A surface that mixes acidic side chains with exposed aromatic and aliphatic ones poses a double problem: a binder must cover the nonpolar groups without stranding charges away from water. The site considered here, on a DUF7673 domain-containing protein from Xanthomonadaceae, was such a surface, and the binder was a nanobody. All structures and outcomes were computed, so experiments might show different effects on binding.

Target sequence: MNEKTKAALERLLAVAGYDSGQSRRVTDFLLSWWNAESCGKFDPTDMWGLDGDIRVDVVTVLIFIASHQTYPDTLGYGREFERLVAEWRPHLVNKY

Starting nanobody: EVQLVESGGGLVQAGGSLRLSCVASGITSDLGRMAWYRQPPGNERDWVATIYTSYVIYADSVKGRFTVSRDNAKNTLYLQMNSLEPEDTATYYCWDGYNNIWGQGTLVTVSS

Folding the sequences together gives this model.
Amino acid sequence: MNEKTKAALERLLAVAGYDSGQSRRVTDFLLSWWNAESCGKFDPTDMWGLDGDIRVDVVTVLIFIASHQTYPDTLGYGREFERLVAEWRPHLVNKY
Amino acid sequence: EVQLVESGGGLVQAGGSLRLSCVASGITSDLGRMAWYRQPPGNERDWVATIYTSYVIYADSVKGRFTVSRDNAKNTLYLQMNSLEPEDTATYYCWDGYNNIWGQGTLVTVSS
């Protein structure tokens, strides 16, 4: 993962850390990559509710996903994404 | 090189239980995302459950009946299947999400 894509992903993770309508939309995108079958699929029209720079970051990460078969935990972001699930999809968490 | 071998499949009556095992060999990194999938005869492969570092997420169709666990000392992922139904009949596959490696599968047949 190159520095441009890494920076875009890290900016998206920061946006997802807030409690705004943009935070929800970015989280929906990120979690669709994490586990679309349980966390939900990405709705592209959610990008209409994002600021332009955030939208560009979503597209940058989406291009990376399209060209690689790699999940965020393999890239070293597992804890960040597990936290997003716990915060935004708490009903899915079954601790073991 | 990472290899996954599933076992524990067989014939069981409806309402019965089975425990599947997936033994991983050649592990060189921290354990992480692993999953169970199943492919019913003549159908697409369906997601069953994914185990992450701190929790498990289940498909709605198996939640409450199936339990995933992991024994790190044995590098083994388990699938405990209870209250089995004929529609649970499938070849069950183990998947290592870090290495994108699949096992060969183990057949589960649930008779009425």
């Amino acid at each position: 993962m190159n520095e441009k894509t890494k920076a875009a992903l890290e900016r998206l993770l920061a946006v997802a850390g807030y409690d705004s309508g943009q935070s929800r939309r970015v989280t929906d995108f990120l979690l669709s990559w994490w586990n679309a079958e349980s966390c939900g699929k990405f709705d592209p029209t959610d990008m209409w509710g994002l600021d332009g720079d955030i939208r560009v970051d979503v597209v940058t990460v989406l291009i990376f996903i399209a060209s690689h078969q790699t999940y965020p935990d393999t890239l070293g972001y597992g804890r960040e994404f597990e936290r997003l699930v716990a915060e935004w999809r708490p009903h899915l968490v079954n601790k073991y | 090189e990472v290899q996954l071998v599933e076992s524990g499949g067989g014939l069981v009556q409806a309402g019965g239980s089975l425990r599947l095992s997936c033994v991983a060999s050649g592990i060189t990194s921290d354990l992480g995302r692993m999953a169970w999938y199943r492919q019913p005869p003549g159908n697409e492969r369906d997601w069953v459950a994914t185990i992450y570092t701190s929790y498990v997420i289940y498909a709605d169709s198996v939640k409450g009946r199936f339990t995933v666990s992991r024994d790190n000392a044995k590098n083994t992922l388990y699938l405990q299947m209870n209250s089995l139904e004929p529609e649970d009949t499938a070849t069950y596959y183990c998947w290592d999400g870090y290495n994108n490696i699949w096992g060969q599968g183990t057949l589960v047949t649930v008779s009425s």

Residues were numbered sequentially along each chain, not by an antibody scheme. In the starting model, the nanobody's CDR1 met target Trp34 and Asp73, CDR2 spanned target Glu82, Val85 and the C-terminal tail, and CDR3 lay by target Tyr71 and Thr74. Each variant was made from and compared with the baseline, the best design up to that point.

## Variant 1: Tyr52Gly and Tyr55Met

Both mutations lay in CDR2. Tyr52 had packed against target Trp34 and Glu82 and hydrogen-bonded to Asn35 and Tyr96, while the binder's Tyr55 covered target Glu82, Val85 and Val93. Predicted affinity increased greatly, and the pair entered the baseline. Met55 covered the same patch, Gly52 made little contact, and binder Ile57 now reached target Trp34. Removing bulk may have let the loop settle better, although neither mutation was tested alone.

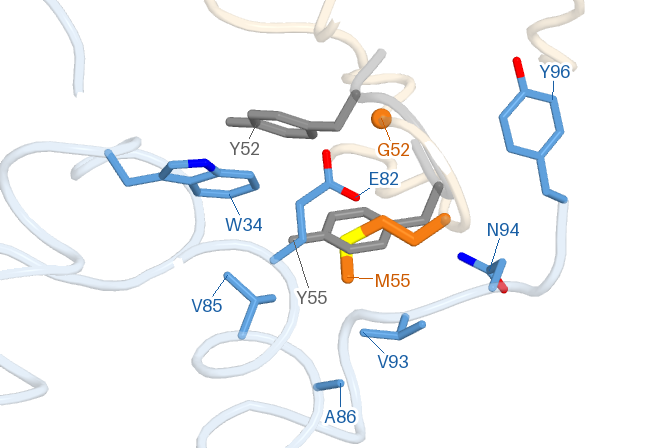
Tyr52Gly and Tyr55Met are shown with old side chains in gray, new ones in orange, and target residues including Trp34, Glu82 and Val85 in blue. Throughout, dashed lines are the polar contacts of just the one model drawn; only those that persist from model to model count as bonds in the text.

## Variant 2: Arg33Gln

In CDR1, Arg33 had formed a salt bridge with target Asp73 and rested against target Trp34, hydrogen-bonding to its backbone. Glutamine underperformed badly in silico. It kept the packing and backbone bond and added hydrogen bonds to target Asn35 and Asp73, suggesting that neutral bonds could not replace the charge pair.

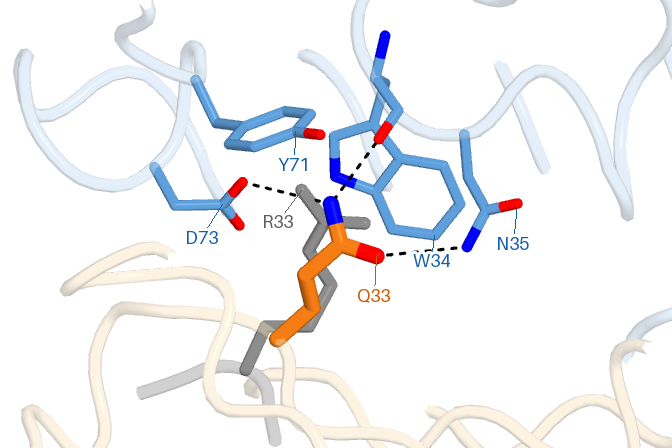
Arg33Gln is shown with target Trp34, Asn35, Tyr71 and Asp73.

## Variant 3: Gly52Trp and Thr53Tyr

Large aromatics replaced Gly52, which had only grazed the target, and its CDR2 neighbour Thr53, a hydrogen-bond partner of target Glu82. The modelled interface deteriorated severely. No reliable pose emerged, so crowding and loss of the threonine hydroxyl remained only possible explanations.

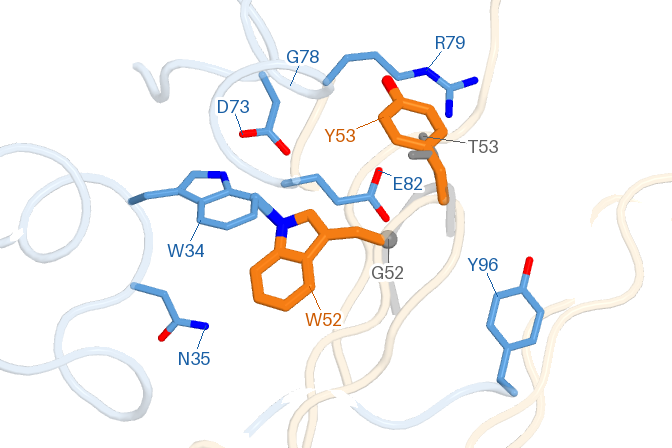
Gly52Trp and Thr53Tyr appear near target Trp34, Glu82 and Tyr96.

## Variant 4: Val56Ser and Asn100Asp

Val56 in CDR2 had bonded through its backbone to target Asn94. Asn100 in CDR3 had bonded to the backbone of target Gln69 and leaned on Tyr71. Together the mutations sharply decreased predicted affinity. Ser56 kept only the main-chain pairing, and Asp100 lost its bond and most of its packing. Aspartate's side chain cannot donate a hydrogen bond as asparagine's does, which may have contributed.

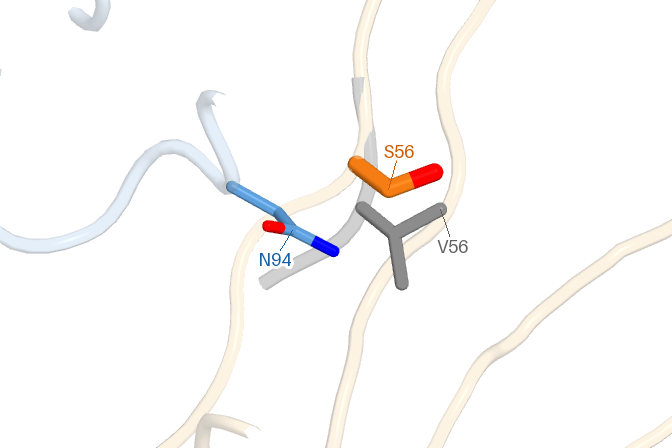
Val56Ser is shown beside target Asn94.

## Variant 5: Tyr58Gln

The CDR2 residue Tyr58 had rested against target Asn94. With glutamine there, the design underperformed in silico. Gln58 merely brushed target Leu92 and Asn94, and binder Val56 lost a bond to the latter. The ring's contact had apparently been given up without adequate replacement.

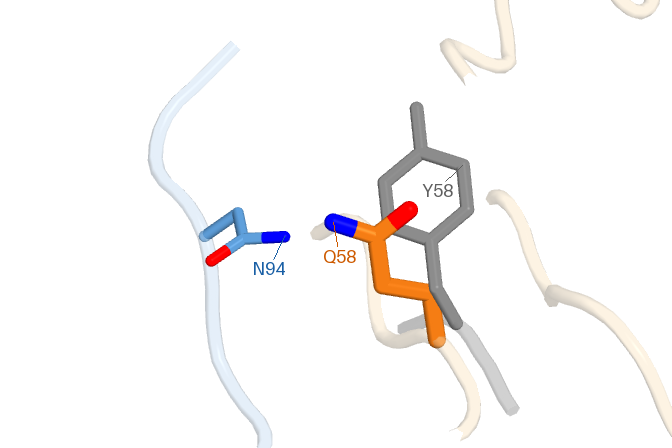
Tyr58Gln appears next to target Asn94.

## Variant 6: Arg33Trp

Tryptophan replaced the CDR1 arginine that had engaged target Trp34 and Asp73. The change was expected to hurt binding greatly, and the nanobody could not be placed with confidence. A rigid, neutral indole presumably matched neither the shape nor the charge of this spot.

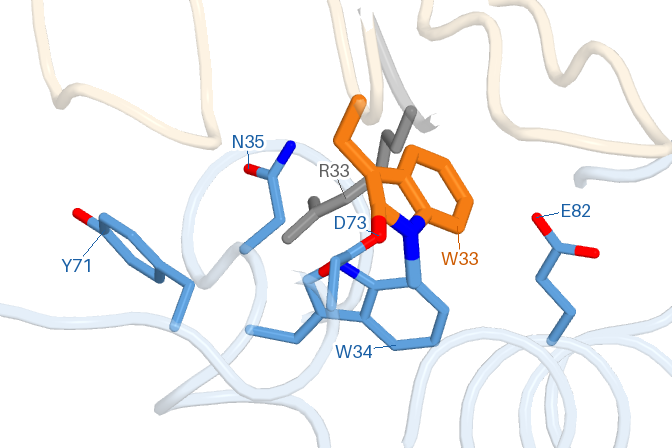
Arg33Trp is drawn with target residues including Trp34, Asp73 and Glu82.

## Variant 7: Arg33Asp

This mutation reversed the charge that had paired with target Asp73. Predicted affinity decreased steeply. Binder Asp33 still touched that residue and also lay near target Glu82, so repulsion among carboxylates probably compounded the loss of the salt bridge.

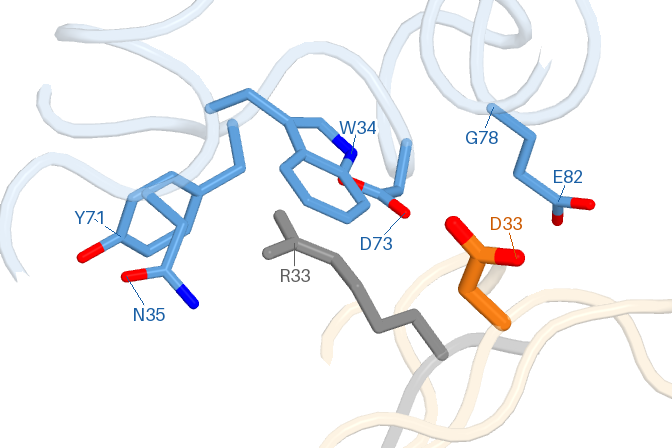
Arg33Asp is shown among target Trp34, Asp73 and Glu82.

## Variant 8: Val56Ser

Val56, whose backbone had bonded to target Asn94, was now mutated alone. The modelled interface deteriorated, though less than in variant 4, implying that Asn100Asp had carried its own cost. Ser56 again kept the main-chain pairing but lost the other bond. Valine's branched side chain favors an extended backbone, and may have held this segment in a suitable shape.

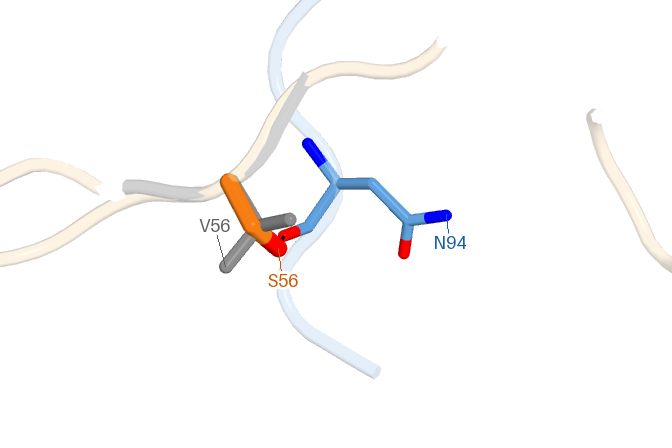
Val56Ser is drawn alongside target Asn94.

## Variant 9: Tyr58Asp

Aspartate replaced the CDR2 tyrosine that had lain against target Asn94. Predicted affinity was essentially unchanged, and the baseline kept tyrosine. Asp58 hydrogen-bonded to target Asn94 and paired its backbone with that of target Leu92. Unlike glutamine, it seemed to repay the lost packing with polar contacts.

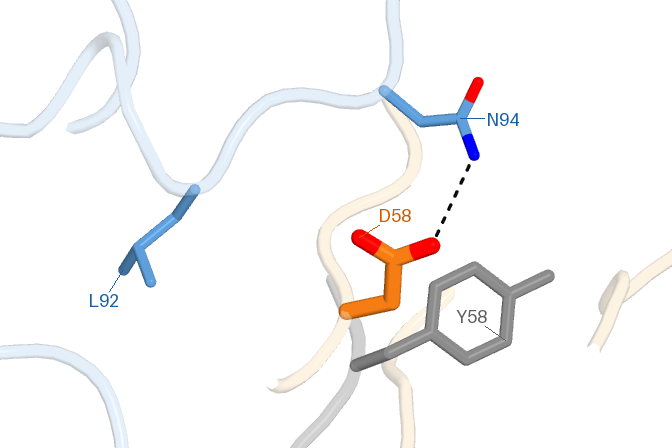
Tyr58Asp appears with target Leu92 and Asn94.

## Variant 10: Tyr98Leu

In CDR3, Tyr98 had packed against target Asp73 and Thr74, with a backbone hydrogen bond to the threonine. Leucine outperformed it in silico and joined the baseline. Leu98 itself made scant contact, but neighbouring Gly97 gained backbone hydrogen bonds to target Thr74, and binder Met55 reached target Trp34. The benefit was probably indirect, with the smaller side chain allowing the backbone a better approach.

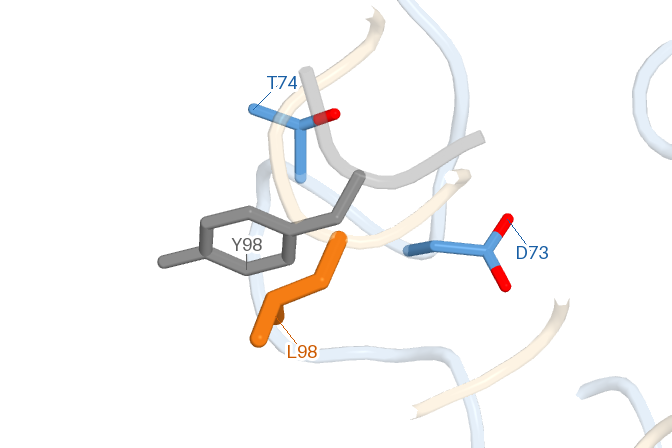
Tyr98Leu is shown beside target Asp73 and Thr74.

## Variant 11: Arg33Gln and Met55Phe

These mutations replaced the salt-bridge partner of target Asp73 and the methionine covering target Trp34, Glu82, Val85 and Val93. The modelled interface deteriorated greatly. The pose shifted: Gln33 left target Asp73 for Asn35 and Tyr71, while Phe55 gained target Phe81 and lost Val93. Since Arg33Gln had been costly alone, the phenylalanine's share was unclear.

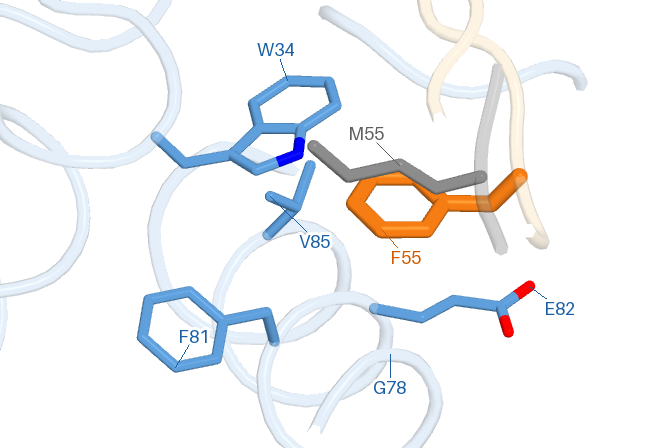
Met55Phe is shown near target Trp34, Phe81, Glu82 and Val85, with the old binder laid onto the new pose.

## Variant 12: Arg33Gln and Ser54Trp

The arginine paired with target Asp73 was changed together with Ser54, a CDR2 residue that had only skimmed target Glu82 and the tail. Predicted affinity decreased by a wide margin. Trp54 nevertheless packed against target Glu82, Ala86, Val93 and Lys95 and made hydrogen bonds of its own. The added contact apparently could not offset the missing salt bridge.

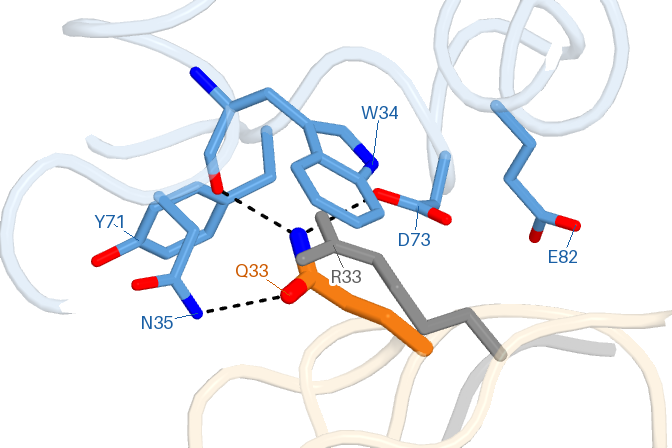
Arg33Gln appears with target residues including Trp34, Asn35 and Asp73.

## Variant 13: Gly52Phe and Met55Gln

In the baseline, Gly52 had bonded through its backbone to target Tyr96, and Met55 had covered the patch around target Val85. Mutating both was expected to hurt severely. No dependable pose was found. Added bulk at position 52, a polar amide on a largely nonpolar patch, or both could have been responsible.

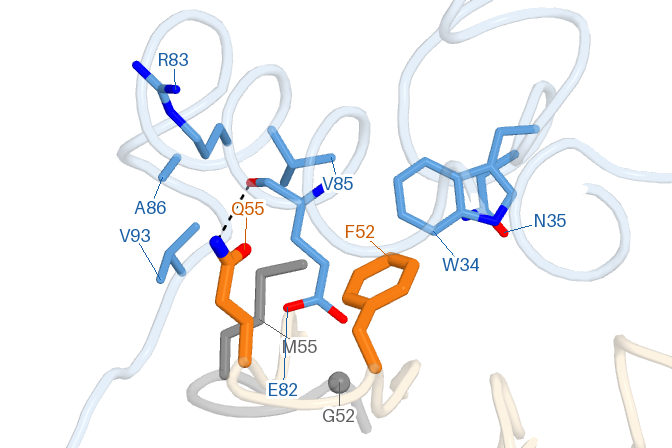
Gly52Phe and Met55Gln are drawn near target Trp34, Glu82, Val85 and Val93.

## Variant 14: Gly52Phe and Met55Phe

The same residues, facing target Tyr96 and the Val85 patch, both became phenylalanine. This variant also strongly underperformed in silico. Phe52 packed against target Trp34, Asn35 and Glu82, and Phe55 retained most of the methionine's contacts, but binder positions 55 and 57 both lost target Trp34. The rings resembled the original tyrosines and may have obstructed close seating in a similar way.

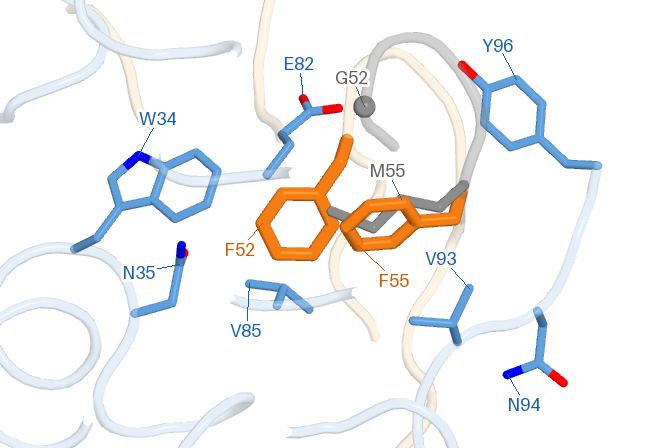
Gly52Phe and Met55Phe appear with target Trp34, Asn35, Glu82 and Val85.

## Variant 15: Arg33Gln

Glutamine alone again replaced the arginine lying against target Trp34 and Asp73, now with binder Leu98 present. A large decrease in predicted affinity followed. This time no trustworthy pose was obtained, suggesting that the CDR3 change had not relaxed the need for arginine.

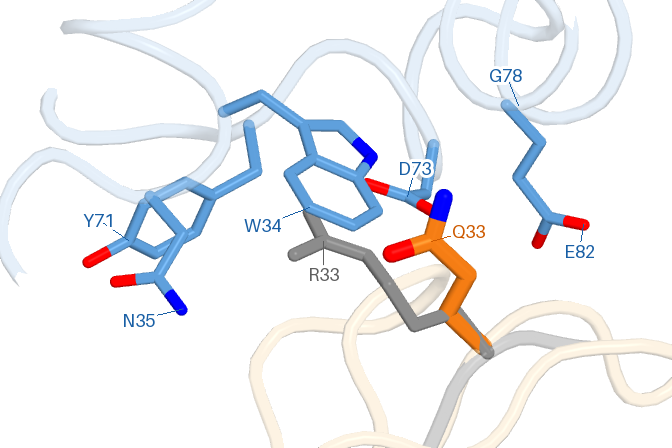
Arg33Gln is shown near target Trp34 and Asp73, with the variant laid onto the earlier design's pose.

## Variant 16: Arg33Ser and Met55Trp

A short hydroxyl side chain replaced the partner of target Asp73, and an indole replaced the methionine on target Val85 and Val93. The pair underperformed drastically in silico and left the pose uncertain. Losing the arginine could have sufficed, so little was learned about tryptophan at position 55.

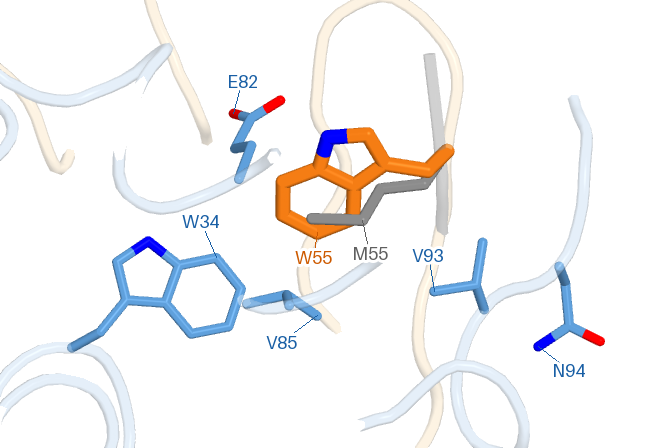
Met55Trp is shown by target Trp34, Val85 and Val93, with the variant superimposed on the earlier design's pose.

## Variant 17: Arg33Val and Ser54Asp

Valine removed the charge facing target Asp73, while aspartate replaced the serine loosely adjoining target Glu82. The combination was expected to hurt binding greatly. No reliable contacts were available to explain this, but a more negative binder plausibly suited the acidic site poorly.

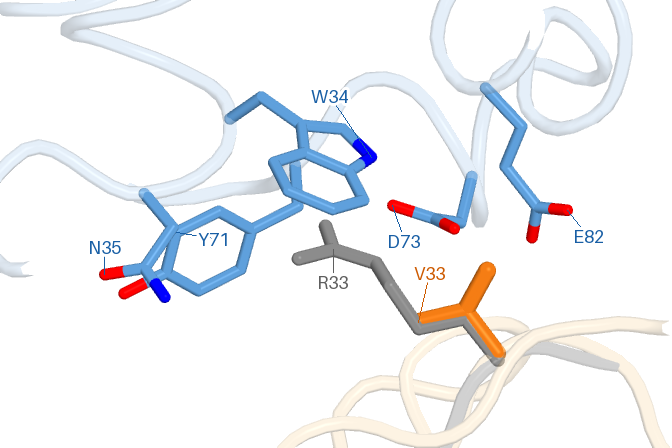
Arg33Val appears near target Trp34, Asp73 and Glu82, with the variant placed in the earlier design's pose.

## The resulting design

The best design carried Tyr52Gly, Tyr55Met and Tyr98Leu. It far outperformed the starting nanobody in silico, and its interface was modelled with confidence.

Final sequence: EVQLVESGGGLVQAGGSLRLSCVASGITSDLGRMAWYRQPPGNERDWVATIGTSMVIYADSVKGRFTVSRDNAKNTLYLQMNSLEPEDTATYYCWDGLNNIWGQGTLVTVSS

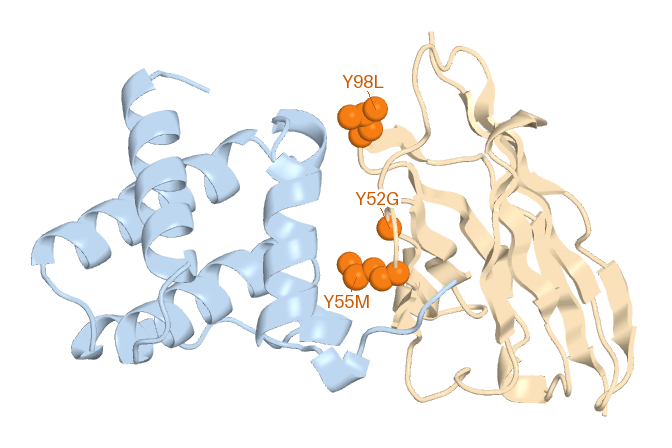
The whole final complex is shown with the target in pale blue, the binder in pale orange, and side chains that differ from the start as orange spheres.

Above all, the predictions favored arginine at binder position 33, paired with target Asp73 and lying against Trp34. Every variant lacking it fared far worse, although no other positively charged residue was tried.

In CDR2, they favored glycine at 52 together with flexible, nonpolar methionine at 55, over target Trp34, Val85 and Val93; the two contributions were never separated. Binder Thr53 supplied hydrogen bonds to target Glu82, and valine was preferred to serine at 56, where the backbone paired with target Asn94. Position 58 accepted either tyrosine's packing or aspartate's hydrogen bonding. In CDR3, leucine was preferred to tyrosine at 98, with Gly97 bonding to target Thr74, and asparagine at 100 appeared worth keeping.

The predictions argued against neutralizing or reversing the charge at 33, against glutamine at 58, and against combinations that put an aromatic ring at 52. At this site they favored an intact salt bridge and room for backbone hydrogen bonds over added side-chain bulk.